Student: A lone arginine on a strand stands out in this otherwise mostly helical site. The target is a gas vesicle protein from Chondromyces, possibly just one domain of it, and the design is an 85-residue minibinder.

Target: MSERTDQEEILPLLLRPLVAVGVTIRLTFHTQGLLMSGVLISEGEYLKRLLEQVIAGTRAAEGEQSKAVAEGLEGLRAQVMALPEEVDGTAPFLHFRDVRIHYGVGTDRTATLWRVRSSAIDGISLESLDHERRFS

Starting binder: SDADRFLERLSDRDPEAAEAKRAIRKAKRAVRRANEENDRKLEELFRALYSSYERRARRADGEDRRRIKRAFAEELRQLHRAINR

Here is the predicted structure of the unmutated complex.
Amino acid sequence: MSERTDQEEILPLLLRPLVAVGVTIRLTFHTQGLLMSGVLISEGEYLKRLLEQVIAGTRAAEGEQSKAVAEGLEGLRAQVMALPEEVDGTAPFLHFRDVRIHYGVGTDRTATLWRVRSSAIDGISLESLDHERRFS
Amino acid sequence: SDADRFLERLSDRDPEAAEAKRAIRKAKRAVRRANEENDRKLEELFRALYSSYERRARRADGEDRRRIKRAFAEELRQLHRAINR
């Protein structure tokens, strides 16, 4: 284990196998001065969801080039779905869906997907911030 | 663009035309924002996909590694052709 960042390495190692077998885990985490929360997902699920969003956005644009690009992206879908699932803790990123960015006071921001480098996480909590946001 | 030329033909003095111009401009801004967001997602998709392929290629042995790299390169060529048609 790294002598400097044992908790950063151990926590992802414990969580990724649970995600791989389908356990839903919502985390709150600090990164680069931001407090965020989201549901931890696999890299494969992240890629699939992101590809679906790009295809949908590309199809919403009209024109022959947009249709051709969307068809090319559909071809990429089959290859993405064929990739082996990543199951060990060597990946440098954690992936999230249903992300909220917590600014303290005022309206939180949302994102459908977020990818963050594991080494950029300063802290992780399983405690949900949704309960506290309902009263703010 | 065609929307811009259409807007210039509408009279600003006609209240109904002015309302239509505002609605069309609002819709055009919304489409532009959606397109910009989709472009950012497309860039992220390629960054994430490249990272995934690179890591998996590193774990594979020599022949499997070459096969993975060829498959990824072919995907990029297909998309590149579609974008530049």

Tutor: Every structure and binding outcome here is computed, not measured. In the starting model, the binder's third and fourth helices lie against the target. Replacements always refer to the binder, and each candidate is built on the running best and compared with it.

Student: Does L45Q/R55L/R56Q leave the target bound more firmly than the starting design does?

Tutor: No, far less firmly, by prediction. Binder Leu45 rests against target Leu50 and Leu51, while both arginines form salt bridges with target Glu43. The candidate gives up hydrophobic contact and charge pairing together, and no reliable pose emerges to apportion the blame.

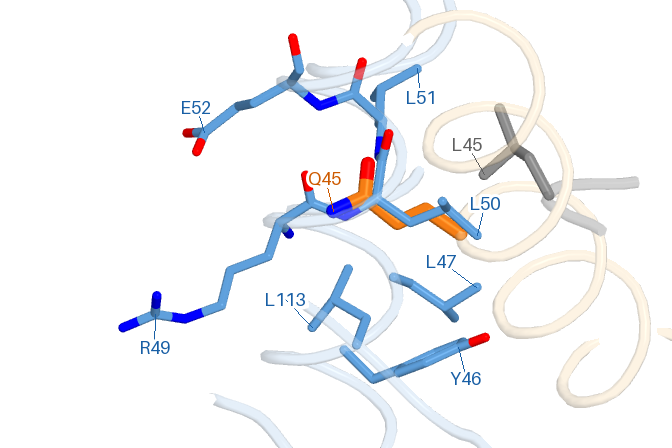
L45Q laid onto the earlier pose near target Leu47, Leu50 and Leu51, with the old side chain gray, the new one orange and target residues blue. The close-ups each come from a single predicted structure, whose polar contacts are dashed; the text counts only contacts that most of the models share.

Student: Is E44H likely to hurt the interaction?

Tutor: Yes, it likely hurts a great deal. Binder Glu44 hydrogen-bonds to target Tyr46, touches Leu50 and pairs with the strand arginine, Arg115. Histidine is bulkier and lacks the negative charge, which may be why the model cannot settle on a complex.

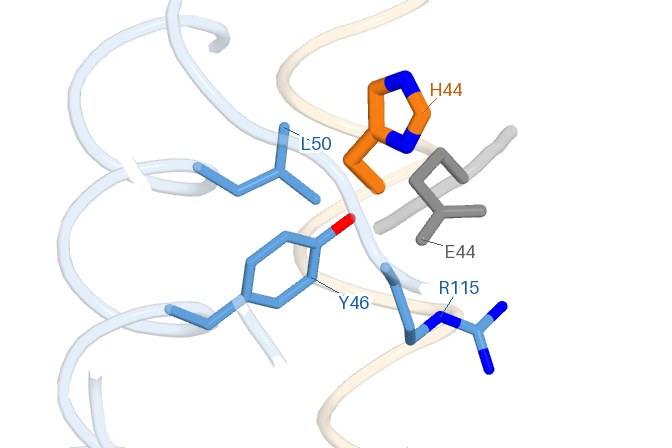
E44H laid onto the earlier pose beside target Tyr46, Leu50 and Arg115.

Student: Assume E75D/Q78A/L79K is introduced. Is binding predicted to drop?

Tutor: Yes, steeply, with no dependable pose. In the fourth helix, Glu75 touches target Leu76 and Gln79, Gln78 has no steady partner, and Leu79 covers target Gly72 and Leu73. Putting a charged lysine on that nonpolar surface is my main suspect, though it isn't tested alone.

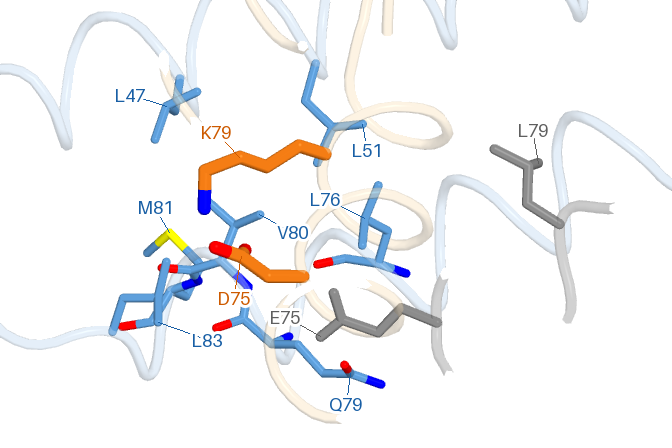
L79K and E75D laid onto the earlier pose near target Leu76, Gln79 and Val80.

Student: What is the expected outcome of L45W?

Tutor: Probably greatly diminished binding. Tryptophan is hydrophobic too, yet this one replacement leaves the binder without a convincing placement. I infer that the space beside target Leu50 and Leu51 fits leucine but not a large double ring.

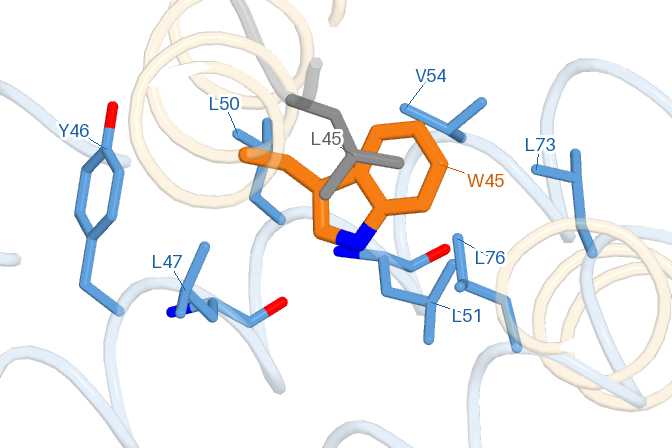
L45W laid onto the earlier pose among target Leu47, Leu50, Leu51 and Val54.

Student: With D39G/A48V, does the binder become less sticky?

Tutor: No, it is predicted to become stickier, and this is the new running best. Binder Ala48 only grazes the target, whereas valine sits against target Glu43, Leu47 and Arg115, plausibly filling a gap. Position 39 has no steady contact either way, but may still contribute. Binder Ala30 also reaches target Gln65, while the salt bridges from binder Glu44 to Arg115 and binder Arg59 to Glu86 disappear.

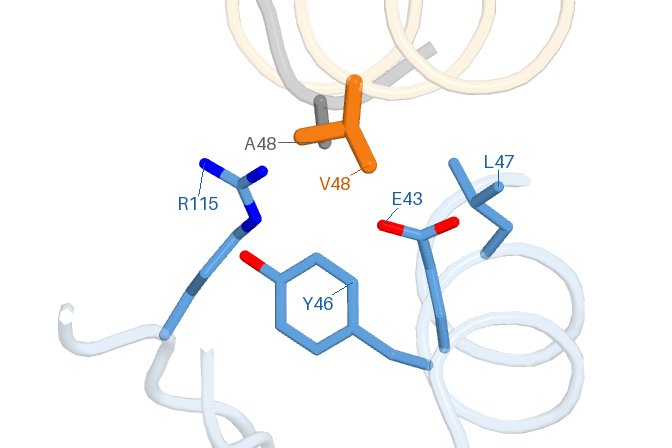
A48V beside target Glu43, Tyr46, Leu47 and Arg115.

Student: Does A30I hold the target more firmly than the running best does?

Tutor: Yes, far more firmly in the prediction, so it is carried forward. On the second helix, isoleucine keeps alanine's contact with target Gln65 and extends to Val69, which binder Ala27 now meets too. The larger branched side chain seems to extend the hydrophobic interface.

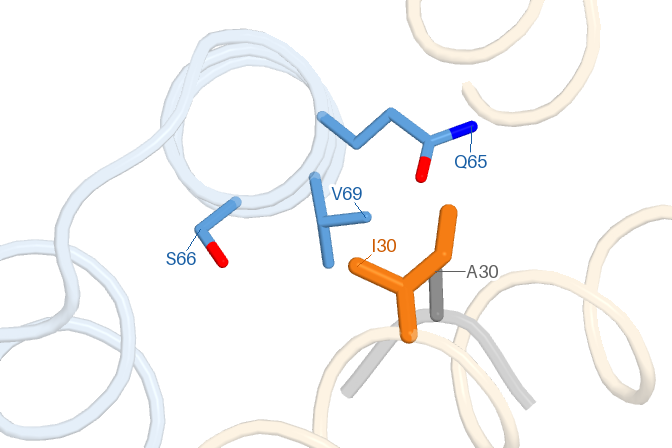
A30I beside target Gln65, Ser66 and Val69.

Student: Is A71S likely to hurt?

Tutor: No, the interaction probably stays about the same, and alanine remains. Binder Ala71 brushes target Gln79, and serine hydrogen-bonds to it. That bond may merely replace one to water, for little net gain.

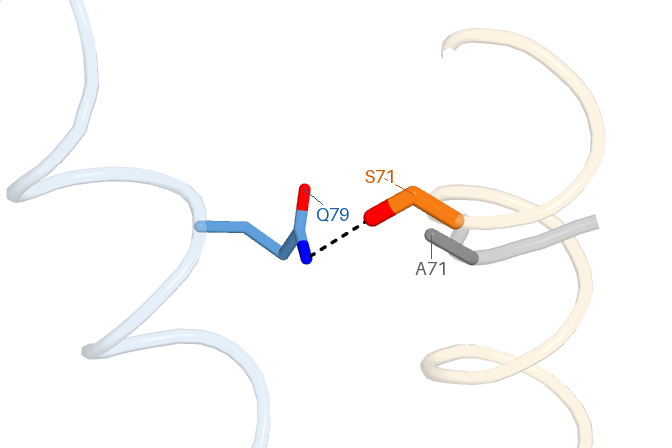
A71S beside target Gln79.

Student: Suppose K41L/V48N goes in. Is binding predicted to fall?

Tutor: Yes, it is. Binder Lys41 lies along target Leu50 and hydrogen-bonds to Gln53, while leucine hardly reaches either. Asn48 gains a hydrogen bond to target Arg115 but gives up valine's close packing. Either loss could be responsible.

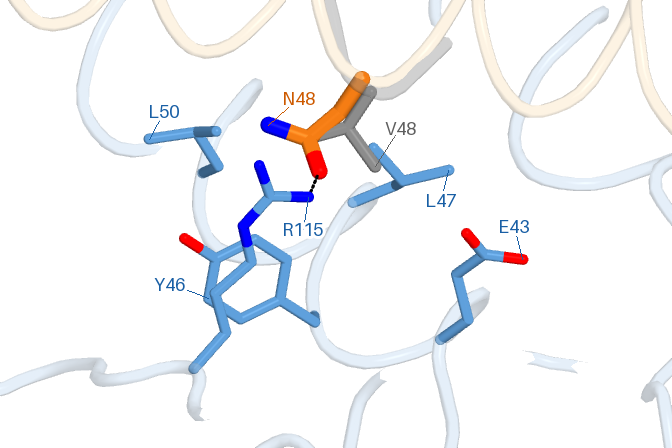
V48N near target Glu43, Leu47 and Arg115.

Student: What should we expect from K41Q/F72M/L79N?

Tutor: Probably much weaker binding. Binder Gln41 keeps target Leu50 but loses the bond to Gln53. Met72 loses phenylalanine's contact with target Gln79, and the polar Asn79 shifts from target Gly72 to Leu76. Binder Asn38 also loses its bond to the backbone of target Val54. New contacts elsewhere apparently fail to compensate.

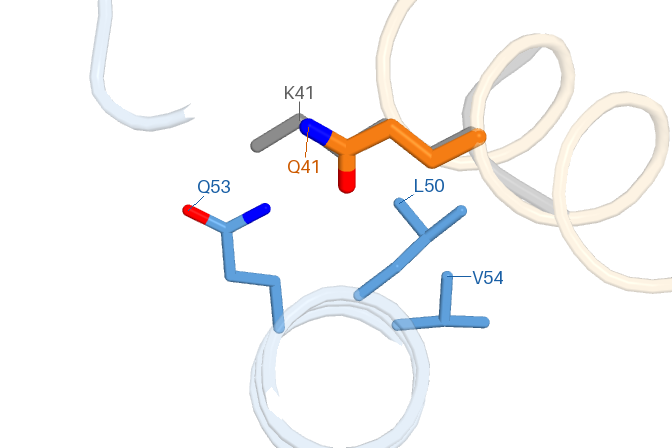
K41Q beside target Leu50, Gln53 and Val54.

Student: Does Y53H/Q78S make the binder less sticky?

Tutor: No, stickier in the model, and it becomes the running best. Binder Tyr53 has no steady contact, but histidine hydrogen-bonds to the backbone of target Gln79 and nestles against that residue and Leu83. Binder Ser52 now meets Leu83 as well. Position 78 stays free of steady contacts, so the smaller polar ring is the likelier cause, though it isn't isolated.

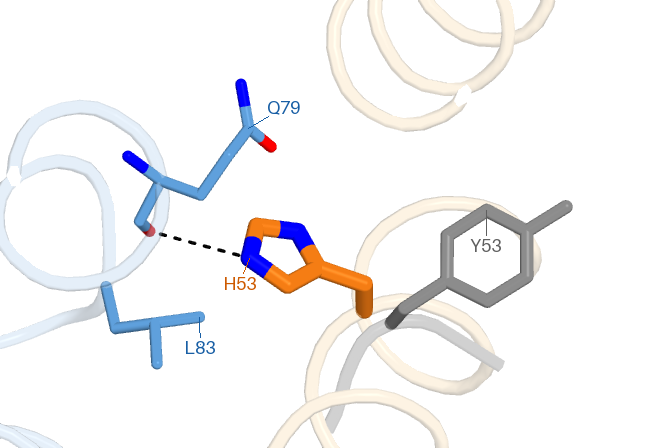
Y53H beside target Gln79 and Leu83.

Student: Is the target bound more firmly with R56H/L79I?

Tutor: No, less firmly, as computed. Binder Arg56 by now only skims target Ala82 and Leu83, and histidine rests on Pro84. Ile79 keeps target Gly72 and adds Leu76. These added contacts don't explain the decline.

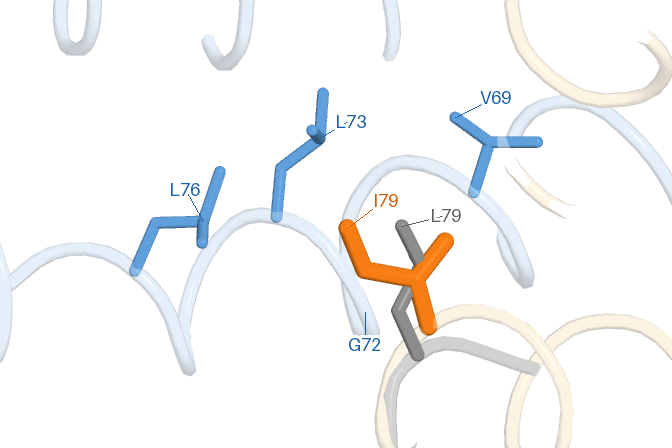
L79I near target Gly72, Leu73 and Leu76.

Student: Would A34V/L79Q hurt the interaction?

Tutor: Yes, it likely hurts badly. Binder Val34 makes fuller contact with target Ala61 than alanine does. Gln79 of the binder hydrogen-bonds to the backbone of target Gly72 and lies against Gly75 and Leu76. Meanwhile, binder His53 loses its packing and Arg59 its salt bridge to target Asp88. Glutamine may be a poor substitute for leucine's nonpolar cover, but valine could share the blame.

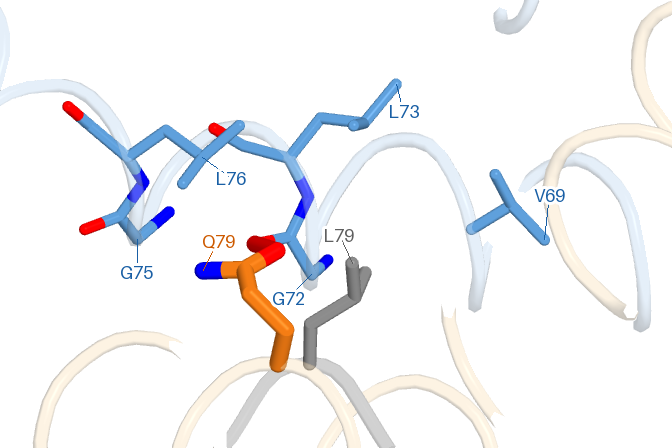
L79Q near target Gly72, Gly75 and Leu76.

Student: Assume L49A/A82G. Is binding predicted to drop?

Tutor: Yes, sharply. Binder Leu49 fits against target Leu47 and Leu76, while alanine scarcely reaches Leu47, probably leaving a hollow. Position 82 only grazes the target either way, but glycine may loosen its helix. Binder His53 also loses its packing against target Gln79.

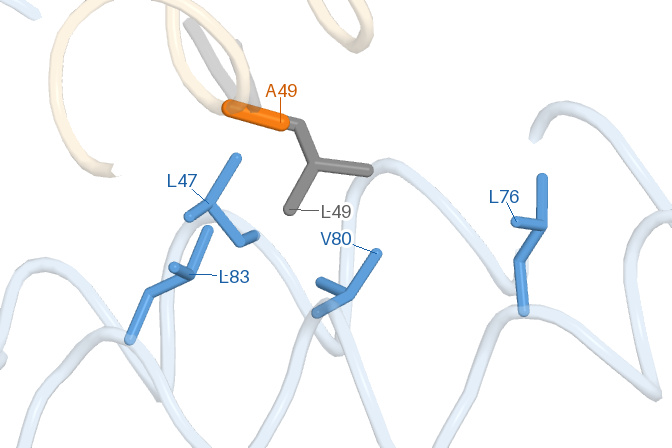
L49A near target Leu47, Leu76 and Val80.

Student: What is the expected outcome of L42M/V48F?

Tutor: Probably much poorer binding. Binder Met42 keeps leucine's partners, target Val54 and Leu73, and Phe48 adds target Tyr46 to valine's. Farther along, though, binder His53 loses its packing and Arg59 its bridge to target Asp88. The bulky ring may wedge the helix out of position, although methionine isn't ruled out.

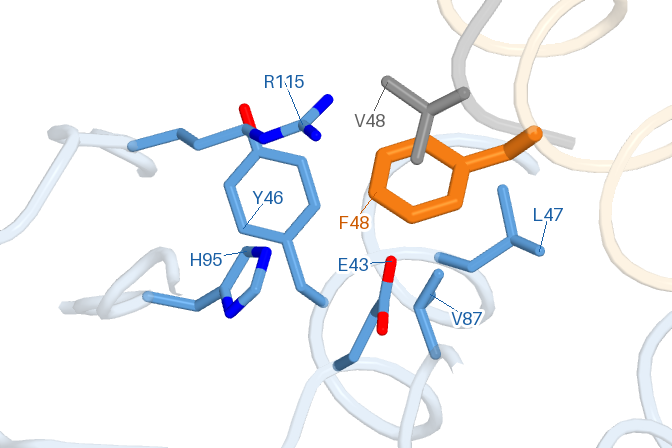
V48F among target Glu43, Tyr46, Leu47 and Arg115.

Student: With E44L/F46Y/H53N, is the binder less sticky?

Tutor: Yes, far less, the model suggests. Binder Leu44 keeps target Leu50 but cannot make glutamate's hydrogen bond to Tyr46. The binder's own Tyr46 still touches target Leu76, bringing a hydroxyl toward a nonpolar surface. Asn53 bonds to target Gln79 but lacks histidine's packing. Each could cost something.

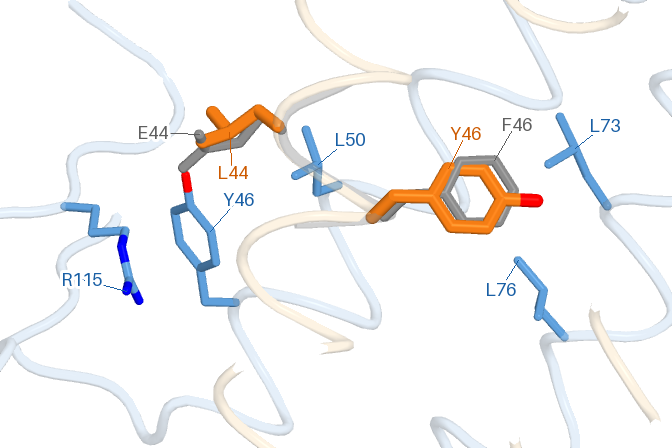
E44L and F46Y near target Tyr46, Leu50 and Leu76.

Student: Does S52A/A57V/E75D leave the target bound more firmly?

Tutor: Yes, more firmly by prediction, making it the running best. Binder Asp75 keeps glutamate's contact with target Gln79 and adds a hydrogen bond. Ala52 stays on target Leu83 but gives up serine's bond to Glu43, and position 57 has no steady contact. His53's packing and Arg59's bridge to target Asp88 vanish here too, so those losses alone can't explain the earlier declines. The contacts leave the source of this gain unclear.

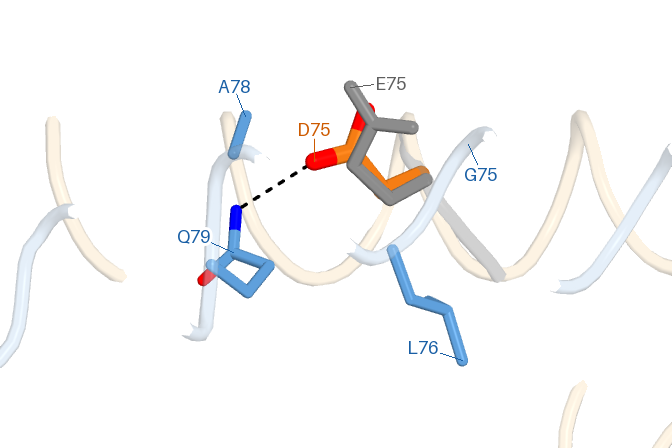
E75D near target Gly75, Leu76 and Gln79.

Student: Is L45P/V48W likely to hurt?

Tutor: Yes, likely severely, and no trustworthy pose remains. Proline removes the leucine facing target Leu50 and Leu51 and tends to kink a helix. Tryptophan may overfill valine's place beside target Glu43, Leu47 and Arg115. Either could be enough.

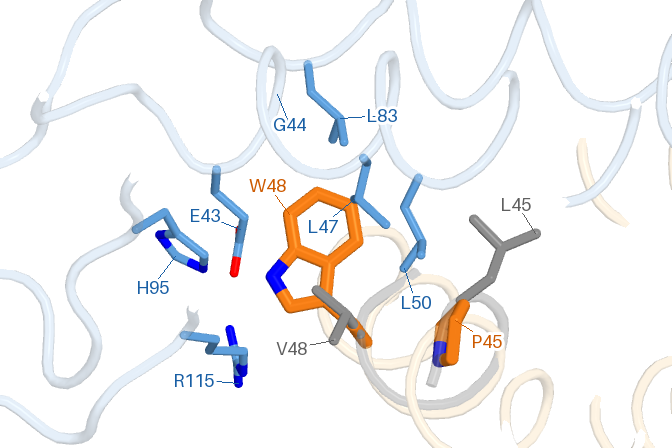
V48W and L45P laid onto the earlier pose near target Glu43, Leu47, Leu50 and Arg115.

Student: Suppose R55A/D75S is introduced. Is binding predicted to drop?

Tutor: No, it is predicted to stay about level, so the running best stands. Binder Ala55 loses arginine's salt bridge to target Glu43. Ser75 keeps aspartate's contacts with target Gln79 and adds a bond to the backbone of Gly75, while binder Leu49 regains target Leu76. Either the bridge matters little or these gains offset it.

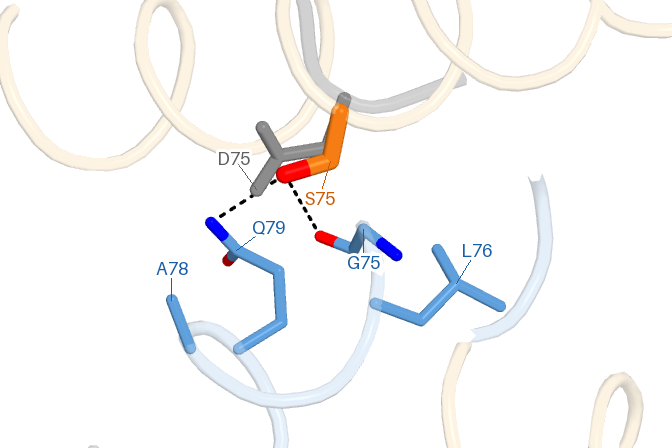
D75S near target Gly75, Leu76 and Gln79.

Student: Which design is best overall?

Tutor: The one carrying A30I/D39G/A48V/S52A/Y53H/A57V/E75D/Q78S. Its modelled interface is confident, and it is predicted to bind far better than the start.

Its sequence: SDADRFLERLSDRDPEAAEAKRAIRKAKRIVRRANEENGRKLEELFRVLYSAHERRVRRADGEDRRRIKRAFAEDLRSLHRAINR

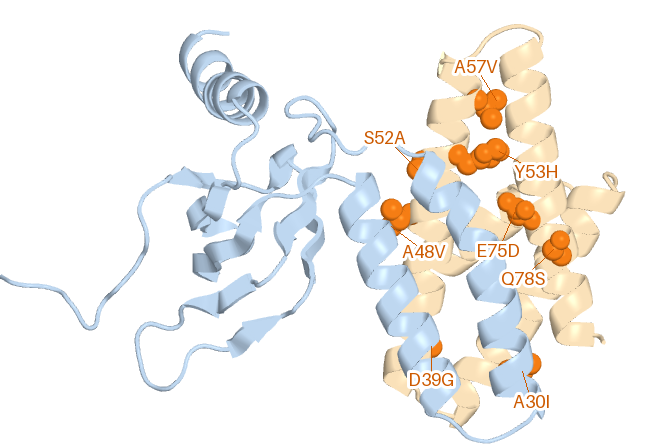
The whole final complex, with the target pale blue, the binder pale orange and side chains that differ from the start as orange spheres.

Student: So what does this target want from a binder?

Tutor: The predictions favor medium-sized hydrophobic side chains along its helices: binder Leu45 against target Leu50 and Leu51, Leu49 against Leu47, Val48 between Glu43, Leu47 and Arg115, and Leu79 over Gly72. Binder Ile30, against target Gln65 and Val69, is the clearest single gain.

Around that core, they favor polar side chains of suitable reach: binder Glu44 for target Tyr46, Lys41 for Gln53, and aspartate or serine at binder position 75 for Gln79. Histidine at binder position 53 arrives with a gain, though its packing doesn't last.

They disfavor tryptophan at binder position 45 and histidine at 44. With less certainty, since other replacements accompany them, they also disfavor aromatic rings at 48, proline at 45, alanine at 49 and polar side chains at 45, 48 or 79. An extra hydrogen bond or contact is no guarantee of better predicted binding, and the fit of the nonpolar core appears to matter more.